# Editing a nanobody against CutA

The target is the bacterial divalent-cation tolerance protein CutA: MDTQALQVFVTFPTRESAESVAEGLVANHLAACAQILGPIKSVYRWQGQVESASEWLCLIKTSQKAFQDLANFVKSRHPYEVPEIIAVPICDGIPAYLNWLFESLRI

The binder starts as this nanobody: QVQLQESGGGLVQPGGSLRLSCAASGRISSNYAMSWFRQAPGKEREFVATAFMKNGGTFYADSVQGRFTVSRDNAKNTVYLQMNSLKPEDTAVYYCAILFGRVGESGKDYWGQGTQVTVSS

This is the structural model for those sequences.
Amino acid sequence: MDTQALQVFVTFPTRESAESVAEGLVANHLAACAQILGPIKSVYRWQGQVESASEWLCLIKTSQKAFQDLANFVKSRHPYEVPEIIAVPICDGIPAYLNWLFESLRI
Amino acid sequence: QVQLQESGGGLVQPGGSLRLSCAASGRISSNYAMSWFRQAPGKEREFVATAFMKNGGTFYADSVQGRFTVSRDNAKNTVYLQMNSLKPEDTAVYYCAILFGRVGESGKDYWGQGTQVTVSS
Repeated sequence: MDTQALQVFVTFPTRESAESVAEGLVANHLAACAQILGPIKSVYRWQGQVESASEWLCLIKTSQKAFQDLANFVKSRHPYEVPEIIAVPICDGIPAYLNWLFESLRI
Repeated sequence: QVQLQESGGGLVQPGGSLRLSCAASGRISSNYAMSWFRQAPGKEREFVATAFMKNGGTFYADSVQGRFTVSRDNAKNTVYLQMNSLKPEDTAVYYCAILFGRVGESGKDYWGQGTQVTVSS
């Protein structure tokens, strides 16, 4: 359970917010690393219409154990009232990389 | 519904200062952020700064870091943008916004009507 690595996805309305949160997560040992992609085009339905917007996507490596603290950190510093914060399990990886991932987190 | 009203724009010389205000009214969640954006003629709207109303956090676009400061008055549901060392490239219509996120059919981004800032000698 505490050995389950996660890939977390978070989207942001601005590059600056993505960078600020990513740096904070790594500095606080809530994430081993975070990659920032953008701009991306987000397409979604709003009030019956298909709309789009430019966003920035943050790819975050962490653990199941750290996820709740990570999510709370992101929510408190995210410009959106309801941010996208979702995770998938990392089912496999090179052992040295996974060891480093877990060593980078506080517990 | 939330309504946002900007004020404080005007004409200023390079190197000068202006203070913009954004007053929010209506039903607002307890943990929201107010963001400033600007749009110059012929350009896309760009991010300027954000103030978090509950925890006091802030962040800024690289182009304004060190020159602009956001602050808040929770009693008035108002955010301020203090703009110092203004440059001609800061000329734009400035908008405040509360962003909901890209989820569901509930909630919507709220935008003010904008206030013009012109930096010219």

The site on CutA includes a stretch from P13 to S20, a strand and loop from Y44 to Q47, and a helix end at S76 and R77 that runs into the loop H78 to V82. Numbering is sequential along each chain and follows no antibody scheme.

All structures and binding changes here are computed, and none is confirmed by measurement. Each candidate is an edited copy of the parent, the best design so far, and replaces it only if predicted to bind better.

## The three binding loops

The starting nanobody has no reliable pose on CutA, so its contacts are unknown. If it carries F52V, trading a CDR2 ring for a small branched side chain, does predicted binding get stronger?

No, it weakens. The pose remains uncertain, so no contact explains why.

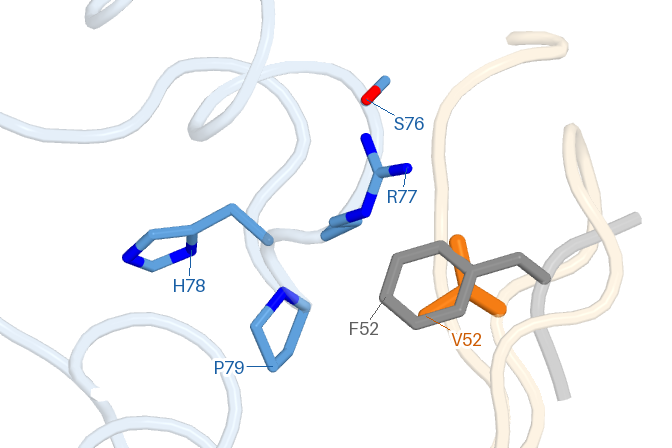
Binder edit F52V, with the old side chain in gray, the new one in orange and target residues S76 to P79 in blue. Dashes in these pictures mark polar contacts in a single prediction; the text goes by what most predictions agree on, which may be fewer bonds.

G101L and R102V put two hydrophobic side chains into CDR3, replacing a flexible glycine and a positive charge. Is predicted binding up, down or flat?

Down. With no settled pose and two edits at once, neither can be singled out.

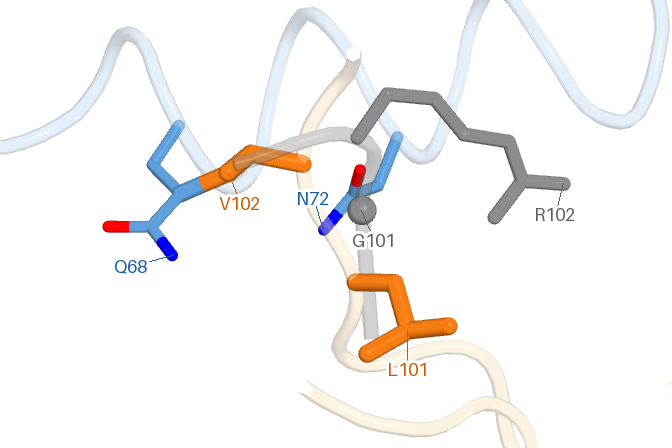
G101L and R102V near target Q68 and N72, with the parent laid onto the candidate's pose.

E105F exchanges an acid in CDR3 for an aromatic ring. Is this candidate expected to lose affinity?

No, predicted affinity is about the same. The model now places F105 against target V82, a reasonable hydrophobic pairing, but it brings no clear gain and the parent keeps E105.

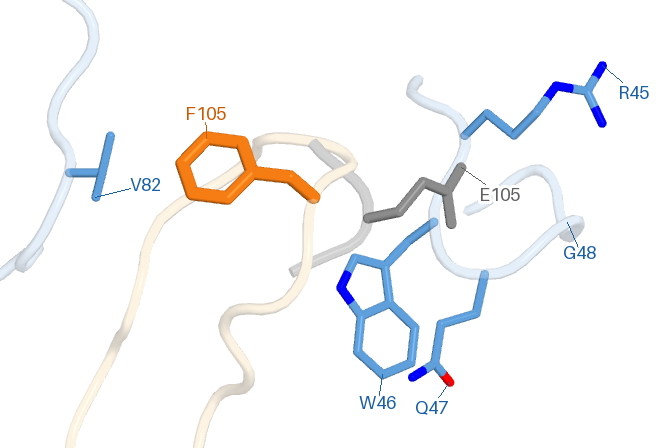
E105F with target R45 to G48 and V82.

S29G removes a small polar side chain from CDR1. Does modelled binding strengthen?

No, it weakens. Glycine may loosen the loop, though there is no dependable pose to check that against.

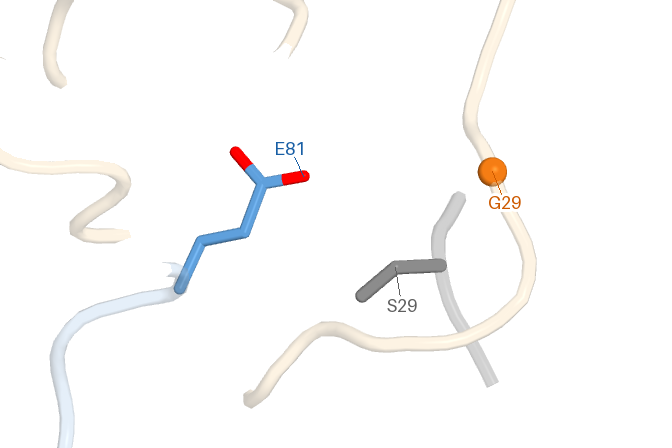
S29G with target E81.

K108W replaces a flexible, positive CDR3 side chain with a broad ring system. Does computed binding rise, fall or hold?

It falls, and the pose stays unresolved. Either the lost charge or the added bulk could be responsible.

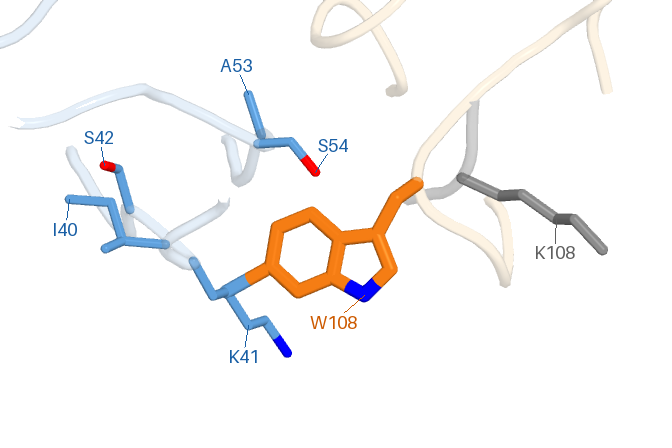
K108W near target I40 to S42, A53 and S54, with the parent laid onto the candidate's pose.

N55Y adds a ring to CDR2, while R102N takes a charge from CDR3. Does the pair cost predicted affinity?

Yes, it does. No trustworthy complex emerges to show which edit matters.

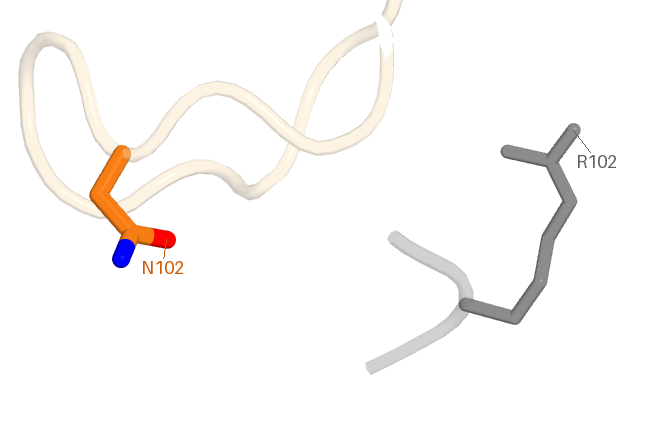
R102N, with the parent laid onto the candidate's pose and no target residue close enough to draw.

With leucine at both of those positions, N55L and R102L, is binding predicted to get stronger?

No, it is predicted to weaken, again without a clear pose. Every candidate so far that replaces binder R102 fares worse, but each has a second edit.

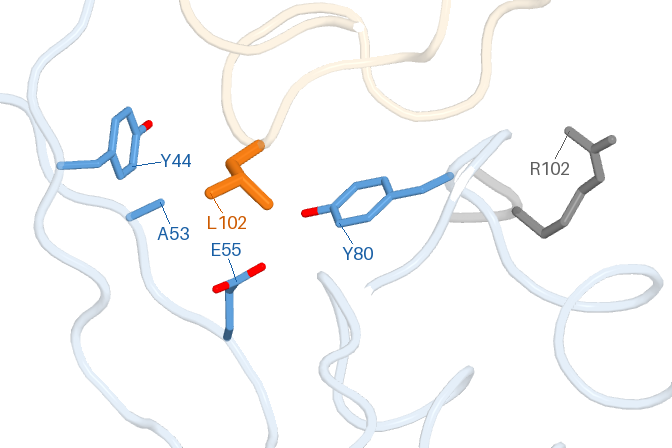
R102L near target Y44, A53, E55 and Y80, with the parent laid onto the candidate's pose.

N55D gives CDR2 a negative charge with little change in shape, and K108R keeps a positive charge in CDR3. Is modelled binding up, down or flat?

Up, and this candidate becomes the parent. It has a defined pose, in which D55 forms a salt bridge with target R77 and R108 rests on target W46. Arginine's flat, charged tip suits an aromatic partner, so either edit, or both, could supply the gain.

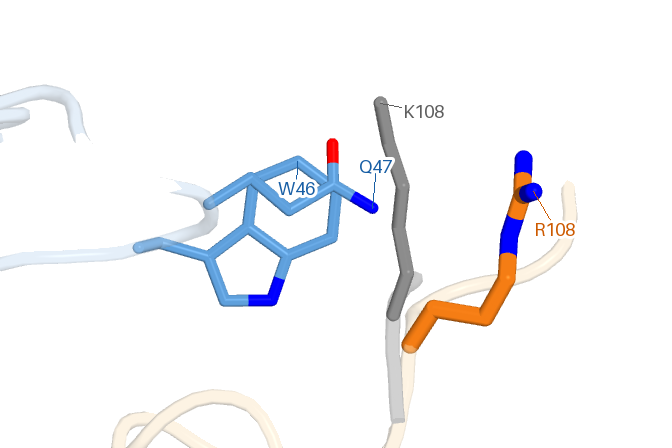
K108R with target W46 and Q47.

## Around the target's R77 and the loop after it

In CDR3, L99 sits against target P13 and Y80 and shares a backbone hydrogen bond with target E81. Does trimming it with L99A lose predicted affinity?

Yes, a great deal, and the pose becomes uncertain. Alanine has the same backbone groups, so the likely loss is the hydrophobic packing that holds them in place.

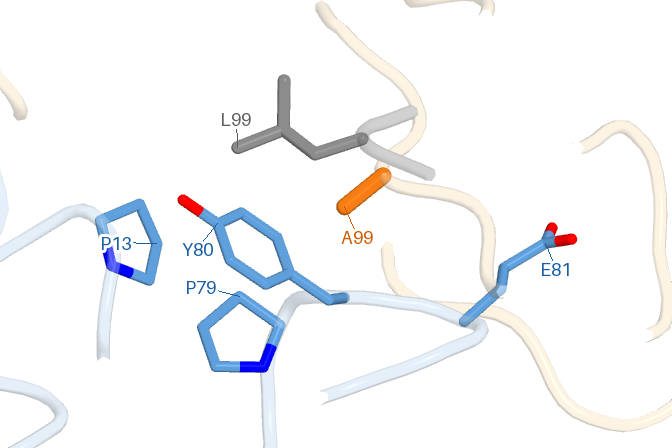
L99A laid onto the parent's pose, with target P13 and P79 to E81.

G57 in CDR2 makes no lasting contact with CutA. If the binder carries G57Y, does computed binding get stronger?

Yes, and the edit is carried forward. Y57 hydrogen-bonds to target S20 and lies against target R77. Tyrosine offers both a hydroxyl and a ring, which apparently outweigh two contacts lost elsewhere: binder F59 with target P79, and the hydrogen bond from binder E105 to the backbone of target G48.

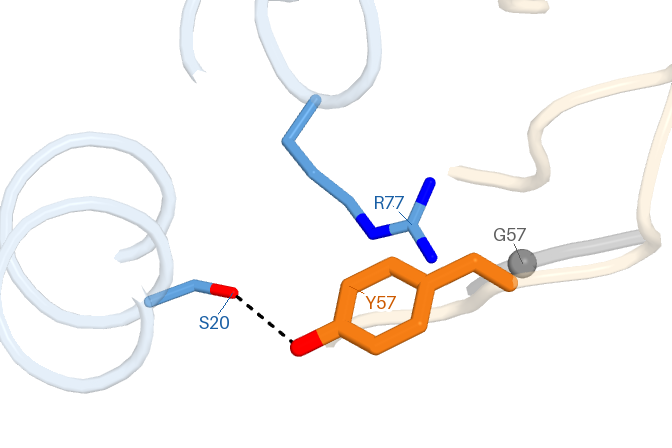
G57Y with target S20 and R77.

Another glycine, G101 in CDR3, only grazes target Y80 and V82. Is predicted binding up, down or flat after G101Y?

Sharply down, with no reliable pose. There may be no room for a ring so near the target, or the loop may need a backbone shape that favors glycine.

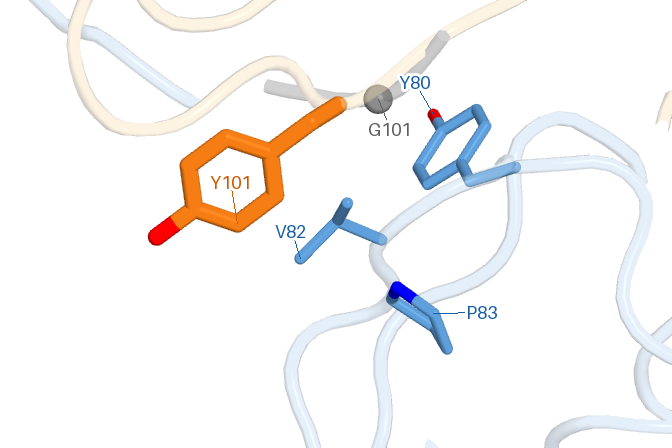
G101Y with target Y80, V82 and P83.

Binder D55 pairs its charge with target R77. Does the D55Y candidate lose modelled affinity?

Yes, heavily, and the model can no longer place the binder with confidence. A ring can lie against arginine, but here it seems a poor substitute for a salt bridge.

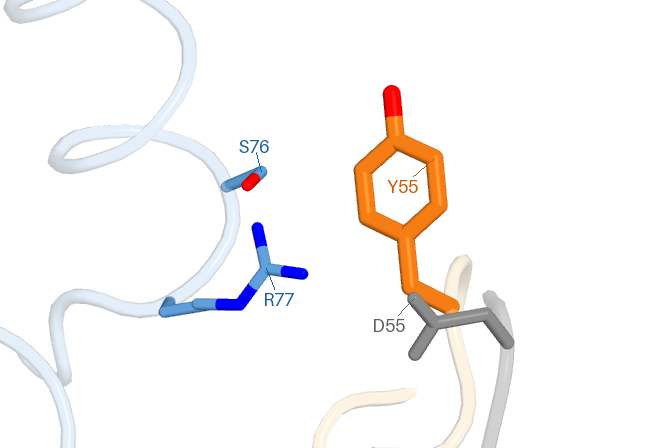
D55Y with target S76 and R77.

D55I replaces the same partner of target R77 with a branched hydrocarbon, smaller than tyrosine. Is binding expected to strengthen?

No, the prediction is far weaker and the pose is again unsettled. Two different uncharged shapes both do badly, which points to the negative charge as the useful feature.

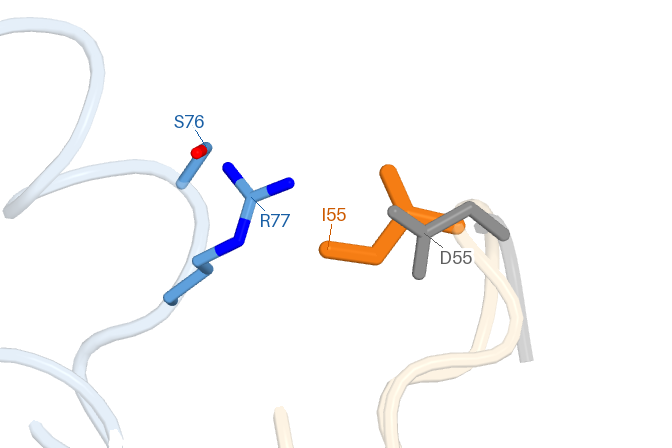
D55I with target S76 and R77.

A33 in CDR1 touches target P79. Does computed binding rise, fall or hold when A33L enlarges it?

It falls steeply, leaving no clear pose. A methyl group probably fills the available space, so leucine would push the surfaces apart.

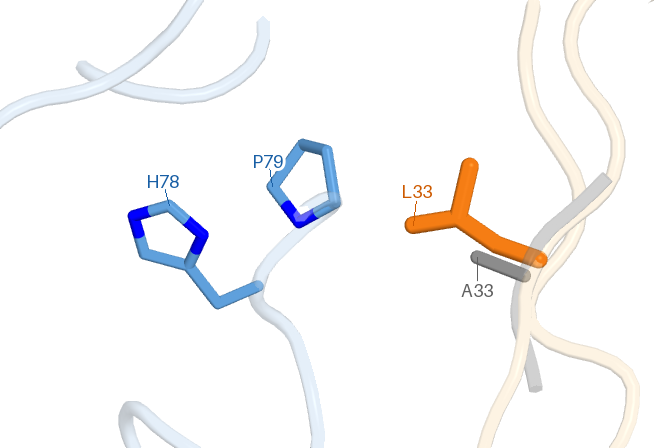
A33L with target H78 and P79.

In CDR2, F52 lies across target S76, R77 and H78. Does F52S give up predicted affinity?

Yes. S52 makes a hydrogen bond to the backbone of target S76, and binder F59 regains target P79, while binder F37 loses target T14. The small polar side chain seemingly cannot make up for the ring's broad packing.

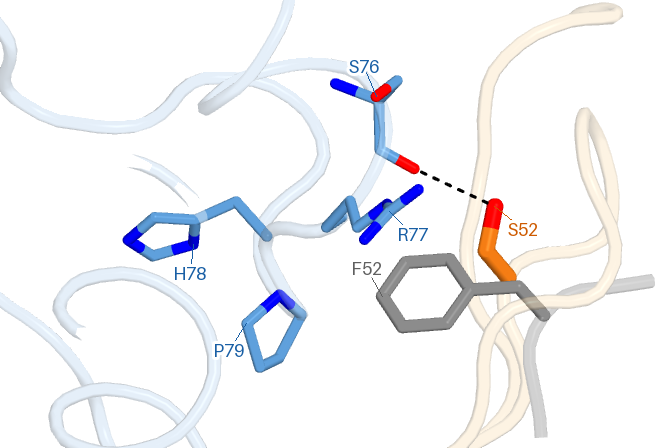
F52S with target S76 to P79.

## The target helix at E16 and S17

F59 in CDR2 rests on target E16 and S17. If the binder carries F59L, does modelled binding get stronger?

Yes, much stronger, and this candidate is the new parent. L59 keeps only the contact with target S17, so the contacts alone do not explain the gain. Perhaps leucine fits beside the helix more easily than a rigid ring.

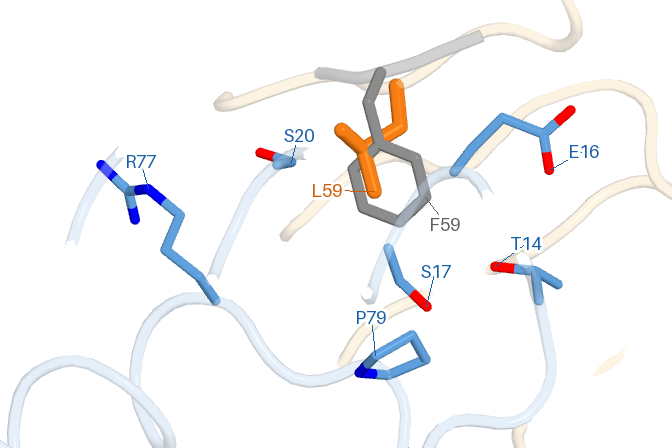
F59L with target T14, E16, S17, S20, R77 and P79.

## The target surface from R77 to E81

Binder F52 now covers target R77, H78 and P79, while binder Y57 engages target S20 and R77. Is predicted binding up, down or flat with F52L and Y57G together?

Down. L52 reaches the same three residues, but G57 holds no steady contact. The salt bridge from binder D55 to target R77 also disappears, as does the packing of binder R102 against target Y80. Losing the tyrosine is a plausible cause, though the leucine may contribute.

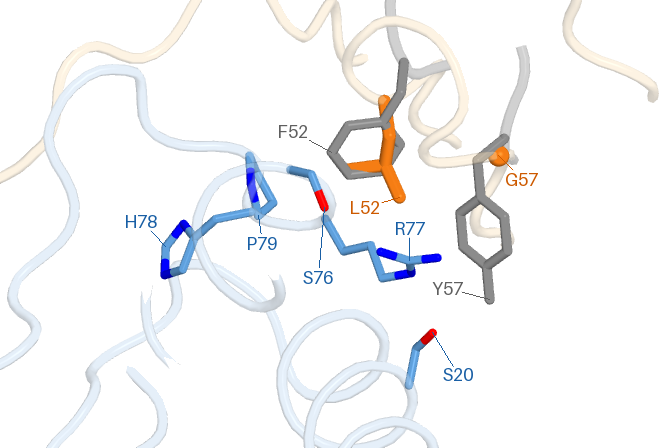
F52L and Y57G with target S20 and S76 to P79.

In CDR3, L99 meets target P13, Y80 and the E81 backbone, and R102 leans on target Y44 and Y80. Does shortening both, with L99V and R102A, lose computed affinity?

Yes, by a wide margin, and no dependable pose remains. Both edits cut back partners of target Y80. The result agrees with L99A, but their shares cannot be separated.

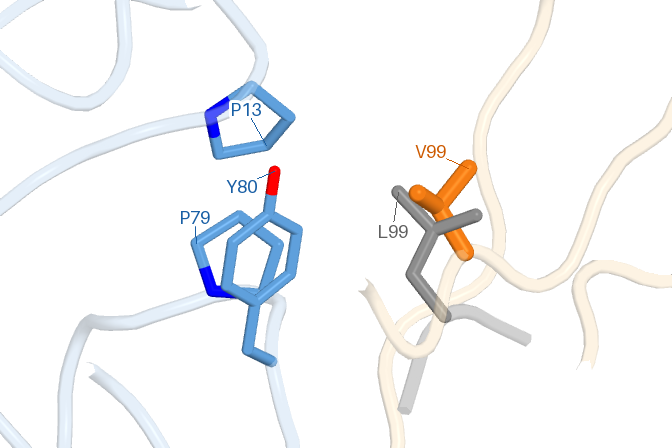
L99V with target P13, P79 and Y80.

F52D puts an acid in place of the ring that covers target R77, H78 and P79. Is binding predicted to strengthen?

No, it is predicted to weaken greatly, and the pose becomes uncertain. Despite the nearby arginine, this position appears to need a large nonpolar surface, which valine, serine and aspartate all lack.

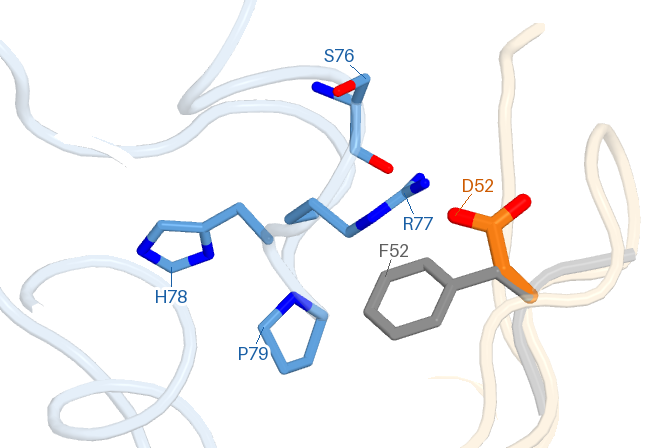
F52D laid onto the parent's pose, with target S76 to P79.

## The whole interface

The best design carries N55D, G57Y, F59L and K108R. It has a confidently modelled interface and is predicted to bind far better than the starting nanobody.

Its sequence is: QVQLQESGGGLVQPGGSLRLSCAASGRISSNYAMSWFRQAPGKEREFVATAFMKDGYTLYADSVQGRFTVSRDNAKNTVYLQMNSLKPEDTAVYYCAILFGRVGESGRDYWGQGTQVTVSS

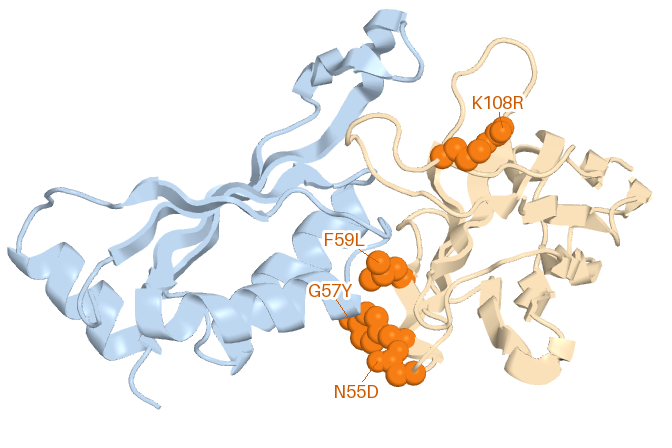
The final complex, with the target in pale blue, the binder in pale orange and the side chains that differ from the start as orange spheres.

The predictions favor a CDR2 that surrounds target R77 with complementary chemistry: phenylalanine at binder position 52 for packing, an acid at 55 for the salt bridge, and tyrosine at 57, which also hydrogen-bonds to target S20. At binder position 59, beside target S17, they strongly prefer leucine to phenylalanine.

In CDR3, they favor leucine at 99 against target P13 and Y80, with binder L99 and F100 making backbone hydrogen bonds to the target loop at E81 and V82. Binder R102 lies on target Y44 and Y80, and binder R108 on target W46, although neither arginine's contribution is isolated. The framework adds contacts that no edit tests: binder F37 and F47 meet target T14, and binder D62 forms a salt bridge with target R15.

The predictions argue against bulk at binder positions 33 and 101, an uncharged side chain at 55, a small or acidic one at 52, and a shortened one at 99. Extra size pays at 57, where the new side chain appears to find both room and suitable partners.